The target is pyrin, from Boreoeutheria, and the sequence may cover just one of its domains.

Target sequence: MAKTPSDHLLSTLEELVPYDFEKFKFKLQNTSVQKEHSRIPRSQIQRARPVKMATLLVTYYGEEYAVQLTLQVLRAINQRLLAEELHRAAIQGHWRHLAQG

Starting nanobody, numbered sequentially rather than by an antibody scheme: QVQLQESGGGLVQAGGSLRLSCAASGQGVSLYNIGWFRQAPGKEREFVALILSIDGSTYYADSVQGRFTISRDNAETTVYLQMNSLKPEDTAVYYCAAAKSAYPGSSGSTVYWGQGTQVTVSS

Predicted structure:
Amino acid sequence: MAKTPSDHLLSTLEELVPYDFEKFKFKLQNTSVQKEHSRIPRSQIQRARPVKMATLLVTYYGEEYAVQLTLQVLRAINQRLLAEELHRAAIQGHWRHLAQG
Amino acid sequence: QVQLQESGGGLVQAGGSLRLSCAASGQGVSLYNIGWFRQAPGKEREFVALILSIDGSTYYADSVQGRFTISRDNAETTVYLQMNSLKPEDTAVYYCAAAKSAYPGSSGSTVYWGQGTQVTVSS
Repeated sequence: MAKTPSDHLLSTLEELVPYDFEKFKFKLQNTSVQKEHSRIPRSQIQRARPVKMATLLVTYYGEEYAVQLTLQVLRAINQRLLAEELHRAAIQGHWRHLAQG
Repeated sequence: QVQLQESGGGLVQAGGSLRLSCAASGQGVSLYNIGWFRQAPGKEREFVALILSIDGSTYYADSVQGRFTISRDNAETTVYLQMNSLKPEDTAVYYCAAAKSAYPGSSGSTVYWGQGTQVTVSS
């Protein structure tokens, strides 16, 4: 089965060791979002484990912006390889989904 | 707005090569990402290759990696799929598709499709 963008987000966040996941949450709280989106409440970010975090990102921002924001945050915390892996997987996933439609 | 026309399909022996073309016309076509897909009889359509407009990055399905090469002409109106080391399982109708978004299928994104070109690889 082809993975969804949500699956790729979760897989990516799960690869962060706990210290780096805490850095991710900290940086996410302090990253500006586009004005048409509501920010995820700080308390929800602080309590989130990777599964909940992936869900929150998609719920608040939709799959496309959730991926873009996640890439921005990963790069800001020096997780460049992981960001490139997510970028590649998300692009391929969306284009593979077009085949089915 | 955007129209796509595939060409270059045909009959070729296993081990042979073929180059497909996807001619794009319409306003702003150079800004569009172009992908190739294929559908064999009785199978679901599958992704083959993609080239992004922003930086020329390319992506390939595992089944064609190392054998197929996607490229774009200097005028950025035609995208090519060079298919080498062809196998009978590459037999399919090949389609190109264009989208401005790198993540098509999201709200508000439009995808344009060509009519397809038949590739038949004989053993």

All structures here are computed, and every outcome comes from comparing predicted interfaces, with nothing measured.

## Candidate 1: positions 103 and 104

If Y to M at position 103 and P to T at position 104, both in CDR3, were the only changes to the starting nanobody, would predicted binding stay the same?

Result: Yes, roughly. M103 keeps the tyrosine's contacts with pyrin's A90 and I91, but loses E64, V67, H94 and the hydrogen bond to H87. Position 104 trades pyrin's W95 and L98 for a backbone hydrogen bond to H94. Losses and gains may cancel. The starting design remains the parent sequence, the best so far.

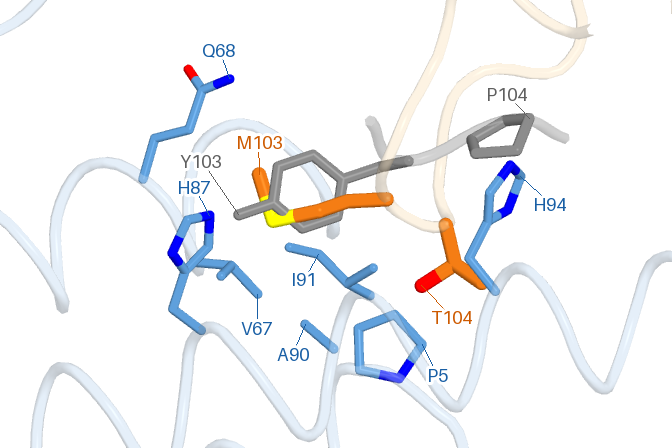
Y to M at 103 and P to T at 104 near pyrin's H87, I91 and H94, with old side chains gray, new ones orange and target residues blue. Here and below, any dashes link polar atoms that lie close in one sampled model; the text counts only contacts that most of the models share.

## Candidate 2: position 102

Is A to Y at position 102, in CDR3, good or bad for predicted binding?

Result: Bad. The alanine's backbone forms a hydrogen bond with pyrin's W95. With tyrosine, the complex cannot be modelled reliably, perhaps because this version of the loop cannot accommodate the ring. The parent sequence stays.

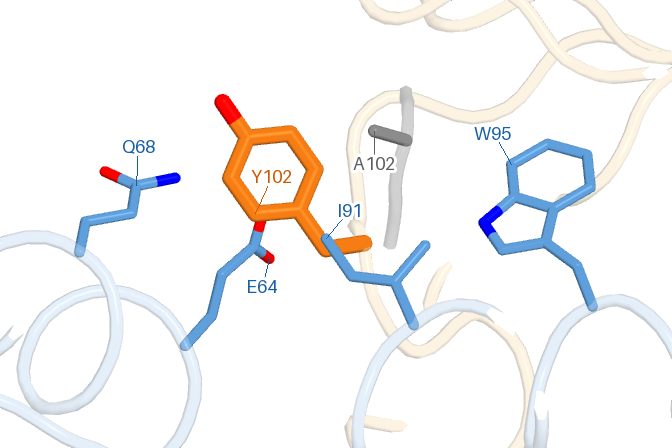
A to Y at 102, with pyrin's E64, I91 and W95.

## Candidate 3: position 104

Should we expect P to S at position 104 to keep, gain or lose binding?

Result: A gain is predicted. Proline rests against pyrin's W95 and L98, whereas serine hydrogen-bonds to E63 and, through its backbone, to E64. The backbones of binder residues 102 and 103 now bond to E64 too. Serine brings a hydroxyl and a backbone NH that proline lacks, plausibly suiting this acidic patch. This becomes the parent sequence.

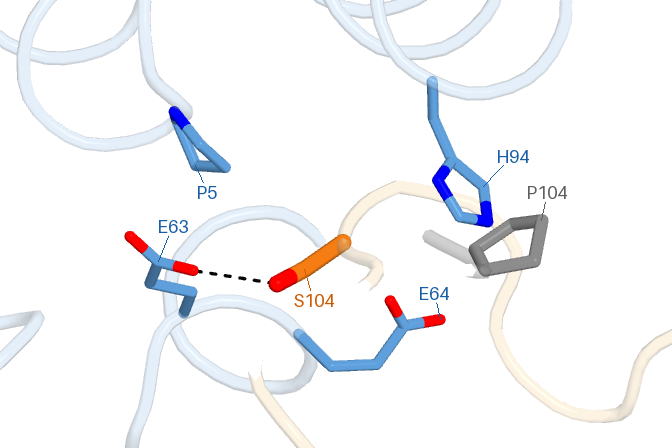
P to S at 104 near pyrin's E63, E64 and H94, with the old binder laid onto the new pose.

## Candidate 4: position 50

With L to F at position 50, in CDR2, as the only difference, would predicted binding hold steady?

Result: No, it would fall sharply. Leucine nestles against pyrin's I91 and W95. Phenylalanine is also hydrophobic, but its larger, rigid ring may not fit, and no trustworthy arrangement of the two proteins emerges. Leucine stays.

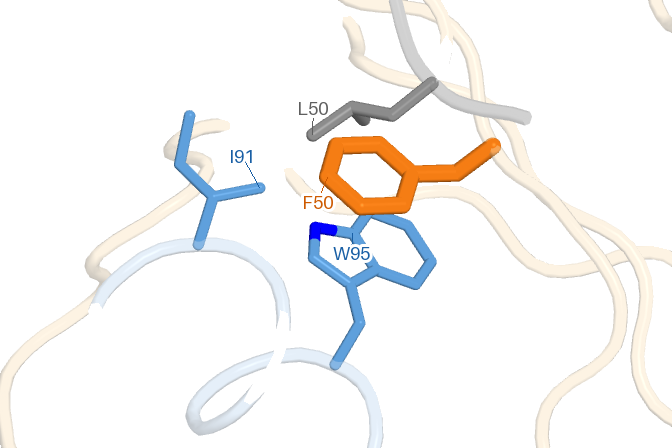
L to F at 50, beside pyrin's I91 and W95.

## Candidate 5: positions 103 and 104

Do Y to F at position 103 and S to W at position 104 help or hurt predicted binding?

Result: They hurt badly. Y103 lies against pyrin's E64, V67, Q68, L71, A90 and I91 and hydrogen-bonds to H87, while S104 bonds to E63. The pair removes both hydroxyls and adds bulk, leaving the binding geometry uncertain. Either substitution could be responsible, and neither is kept.

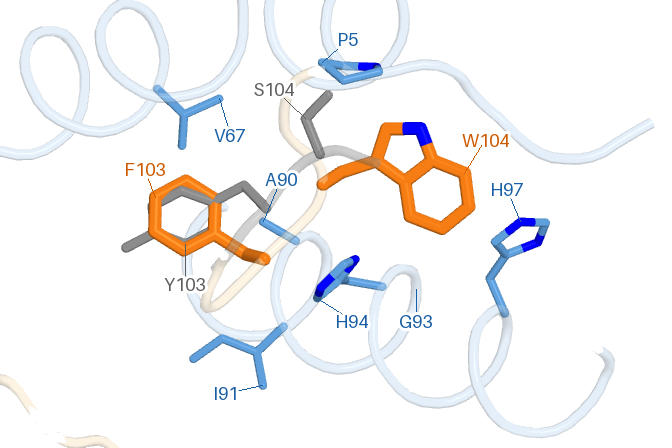
Y to F at 103 and S to W at 104, with pyrin's V67, I91, H94 and H97.

## Candidate 6: position 33

Is N to S at position 33, in CDR1, expected to keep, gain or lose binding?

Result: A large loss is likely. Both side chains touch pyrin's W95, but with serine the binder's L50 loses pyrin's I91, and residues 102 and 103 lose their backbone bonds to E64. Asparagine may help hold CDR3 in place. It is retained.

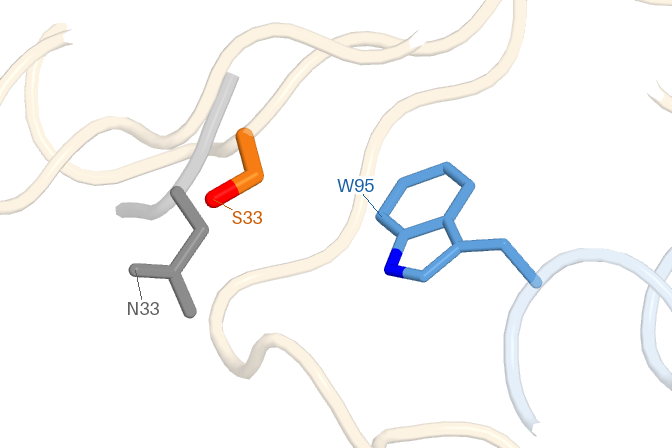
N to S at 33, next to pyrin's W95.

## Candidate 7: position 99

If the binder differed only by A to G at position 99, at the base of CDR3, would predicted binding be unchanged?

Result: No, it would drop steeply. Alanine's methyl group meets pyrin's W95, which glycine only grazes. The binder's L50 and W113 also lose touch with pyrin's I91 and L98, respectively. Removing the methyl probably leaves a gap and loosens the loop, and the parent sequence stands.

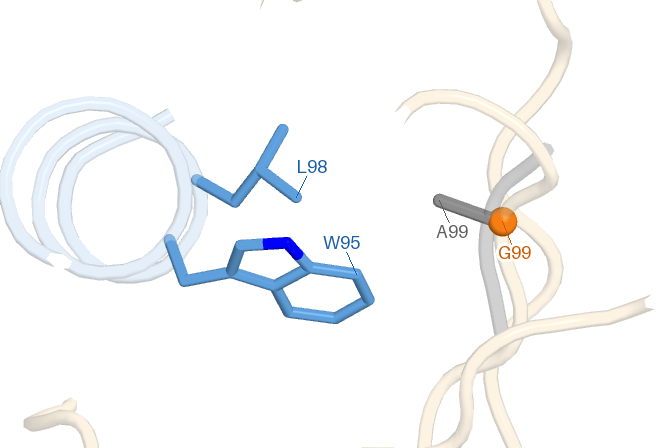
A to G at 99, with pyrin's W95 and L98.

## Candidate 8: position 50

Good or bad for predicted binding: L to P at position 50?

Result: Good. Proline keeps leucine's contacts with pyrin's I91 and W95. New hydrogen bonds join the binder's Y59 to pyrin's Q92 and the binder's S101 to pyrin's H94, although binder residues 99, 111 and 113 lose contacts with W95 or L98. A compact nonpolar ring may let the target settle differently. P50 joins S104 in the parent sequence.

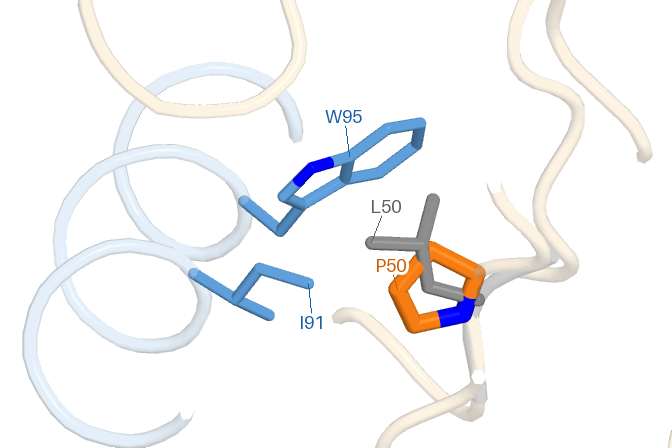
L to P at 50, beside pyrin's I91 and W95.

## Candidate 9: position 102

With P50 and S104 in place, is A to Y at position 102 expected to keep, gain or lose binding?

Result: It is likely to lose a great deal. Alanine's backbone here bonds to both E64 and W95 of pyrin. Tyrosine again leaves the model unsure where the binder sits, suggesting that this loop still cannot accommodate it. The parent sequence is unchanged.

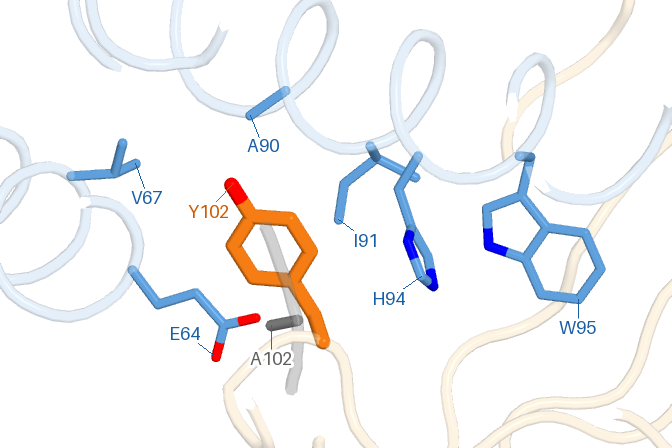
A to Y at 102, with pyrin's E64, I91, H94 and W95.

## Candidate 10: positions 50 and 106

Would predicted binding stay the same with P to F at position 50 and S to R at position 106, in CDR3?

Result: No, it would be far weaker. P50 sits against pyrin's I91 and W95, while S106 only brushes E63. Arginine could in principle pair with that glutamate, but no dependable complex is found. Phenylalanine at 50 is suspect after candidate 4, though arginine's own effect is unknown. Both are dropped.

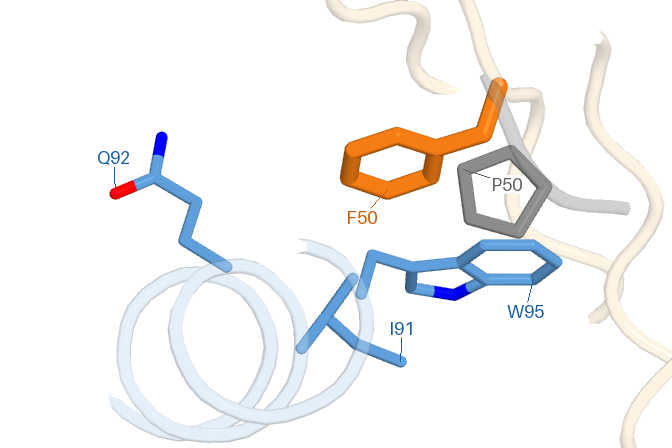
P to F at 50, with pyrin's I91, Q92 and W95.

## Candidate 11: positions 101 and 102

Are S to E at position 101 and A to Y at position 102, both in CDR3, good or bad for predicted binding?

Result: Very good. Y102 gives up alanine's backbone bond to pyrin's W95, keeps the one to E64 and now leans on I91. E101 loses serine's side-chain bond to pyrin's H94 but keeps the backbone one, and lies against E64 despite their like charges. New hydrogen bonds run from the binder's Y59, S104 and G105 to pyrin's H87, H94 and E63, respectively, while Y59 loses its bond to Q92.

Only E101 separates this from candidate 9, so it apparently makes the tyrosine workable, perhaps by reshaping the loop. Its effect alone is untested. Both substitutions enter the parent sequence.

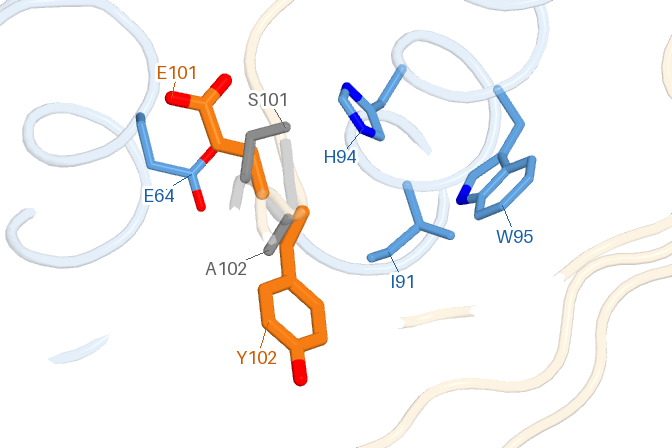
S to E at 101 and A to Y at 102, with pyrin's E64, I91, H94 and W95.

## Candidate 12: position 106

What is expected of S to Q at position 106: binding kept, gained or lost?

Result: Probably lost. In the new parent sequence, S106 bonds to pyrin's E63 through both side chain and backbone, and to H97 through its backbone. Glutamine hardly reaches E63. It can also donate hydrogen bonds, but seems too long for this geometry, so serine stays.

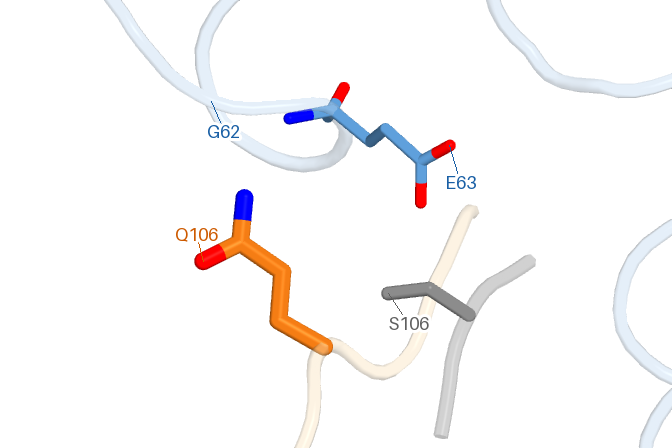
S to Q at 106 near pyrin's G62 and E63, with the old binder laid onto the new pose.

## Candidate 13: position 111

If V to F at position 111, late in CDR3, were the only change, would predicted binding remain the same?

Result: No, it would decrease. Valine is back in contact with pyrin's L98 in this parent sequence, and phenylalanine touches the same residue without finding another partner. The contacts do not explain the decline. Valine is kept.

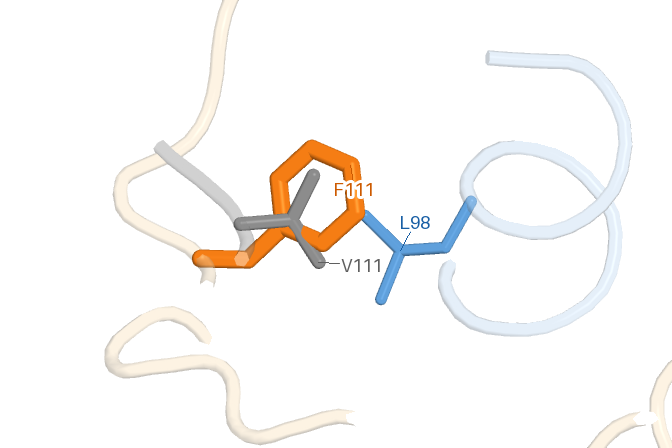
V to F at 111, next to pyrin's L98.

## Candidate 14: position 101

Is E to Y at position 101 good or bad for predicted binding?

Result: Very bad. Tyrosine removes the like-charge pairing with pyrin's E64 while still touching it and keeping the backbone bond to H94. However, the binder's G105 and S106 lose their hydrogen bonds to pyrin's E63. This supports the idea that glutamate helps shape the loop, and it stays.

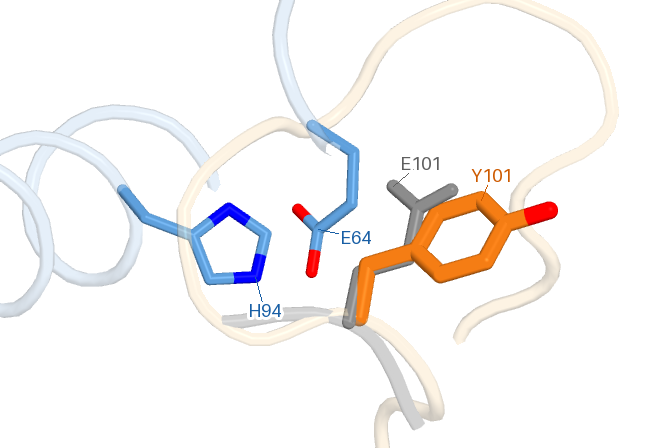
E to Y at 101, with pyrin's E64 and H94.

## Candidate 15: position 50

Is the variant with P to E at position 50 likely to keep, gain or lose binding?

Result: A heavy loss is predicted. Proline now contacts just W95 on pyrin, and with glutamate the model finds no convincing way to seat the binder. Burying a charge against that ring is probably costly. Proline remains.

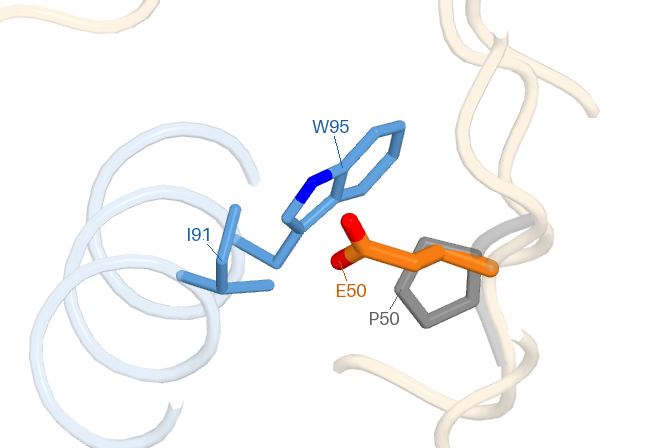
P to E at 50 near pyrin's I91 and W95, with the variant laid onto the earlier design's pose.

## Candidate 16: position 59

Would Y to M at position 59, in CDR2, leave predicted binding as it is?

Result: Yes, about the same. Methionine cannot make tyrosine's hydrogen bond to pyrin's H87, but it keeps R88 and I91 and adds Q92, which the binder's F47 now touches as well. The extra packing may offset the missing bond. With no clear gain, tyrosine stays.

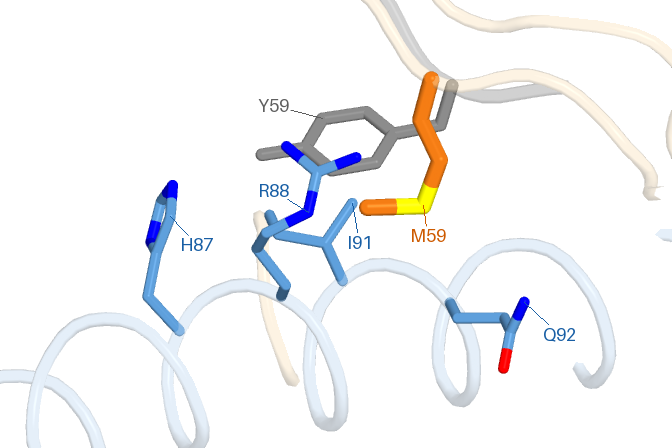
Y to M at 59, with pyrin's H87, R88, I91 and Q92.

## Candidate 17: position 105

Does G to D at position 105, in CDR3, help or hurt predicted binding?

Result: It hurts greatly. Glycine's backbone bonds to pyrin's E63 and H97, whereas aspartate makes no lasting contact with the target. Its charge may be repelled by E63, or the turn may need glycine's flexibility. The substitution is discarded.

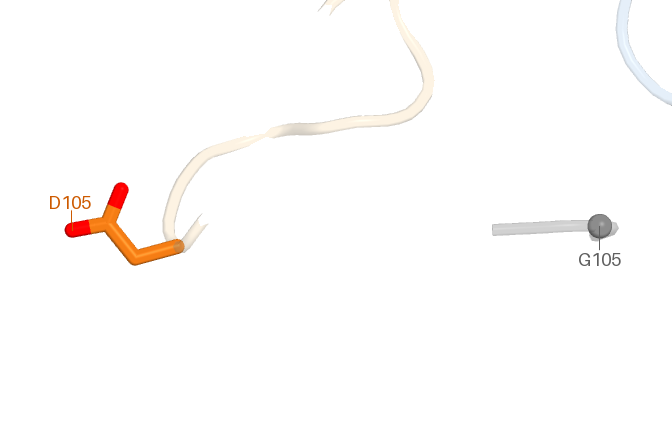
G to D at 105, with the old binder laid onto the new pose.

## Candidate 18: position 104

Is S to T at position 104 expected to keep, gain or lose binding?

Result: Likely to lose it in part. Threonine keeps the backbone bond to pyrin's H94 but loses serine's bonds to E63 and E64. Both residues carry a hydroxyl, so the added methyl branch probably disturbs how it and the backbone line up. Serine stays.

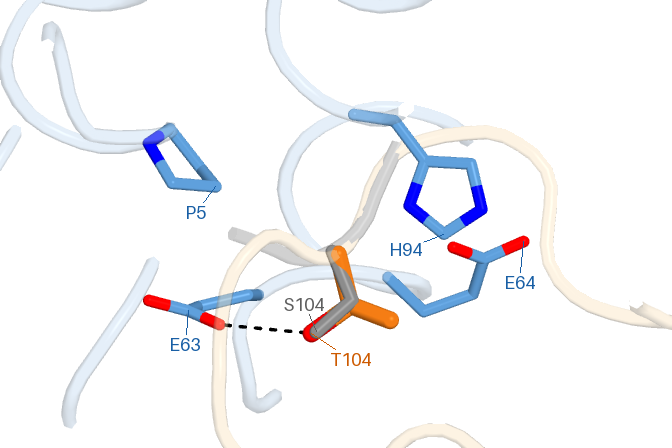
S to T at 104, with pyrin's E63, E64 and H94.

## Candidate 19: positions 103 and 104

If Y to K at position 103 and S to V at position 104 were the only differences, would predicted binding hold?

Result: No, it would plunge, and the binder's placement becomes uncertain. Lysine replaces the ring that spans pyrin's V67, L71, A90 and I91 with a charged chain, and valine lacks serine's hydroxyl for E63. Either could explain the loss, and neither is kept.

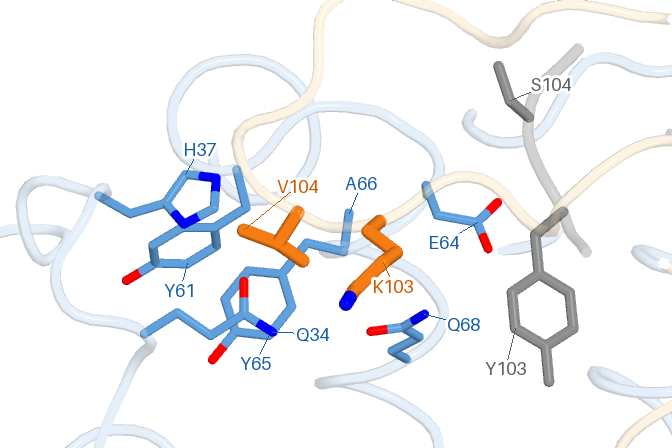
Y to K at 103 and S to V at 104 near pyrin's Y61, E64 and Q68, with the variant laid onto the earlier design's pose.

## What pyrin wants from a binder

The best design is candidate 11, which carries L to P at 50, S to E at 101, A to Y at 102 and P to S at 104. Its interface is modelled with confidence, and its predicted binding is far better than the starting nanobody's.

Final sequence: QVQLQESGGGLVQAGGSLRLSCAASGQGVSLYNIGWFRQAPGKEREFVAPILSIDGSTYYADSVQGRFTISRDNAETTVYLQMNSLKPEDTAVYYCAAAKEYYSGSSGSTVYWGQGTQVTVSS

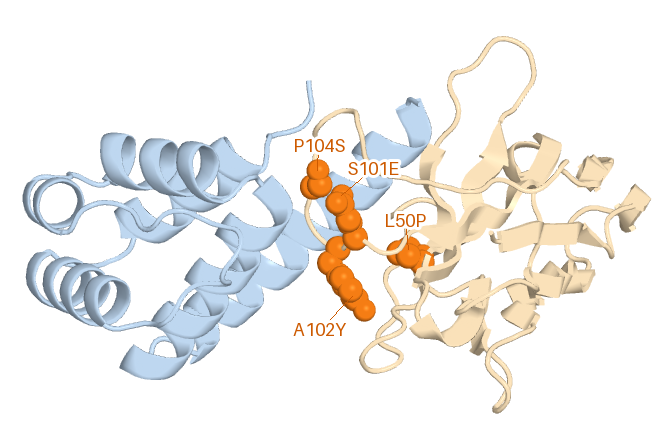
The final complex, with pyrin pale blue, the binder pale orange and side chains that differ from the start as orange spheres.

The predictions favor nonpolar cover for pyrin's helical face around I91, W95 and L98, supplied by the binder's F37, F47, P50, L52, Y102 and V111. Position 50 does best with compact proline, position 99 prefers alanine to glycine, and position 33 prefers asparagine to serine. Position 59 accepts tyrosine or methionine.

In CDR3, they favor E101 and Y102 together. Y103 makes the broadest contact, bridging two target helices, though its contribution is never tested alone. Small residues follow: S104, G105 and S106 present backbone groups and hydroxyls to pyrin's E63, E64, H94 and H97.

The predictions argue against phenylalanine or glutamate at 50, phenylalanine at 111, tyrosine at 101, tyrosine at 102 without E101, and larger side chains from 104 to 106.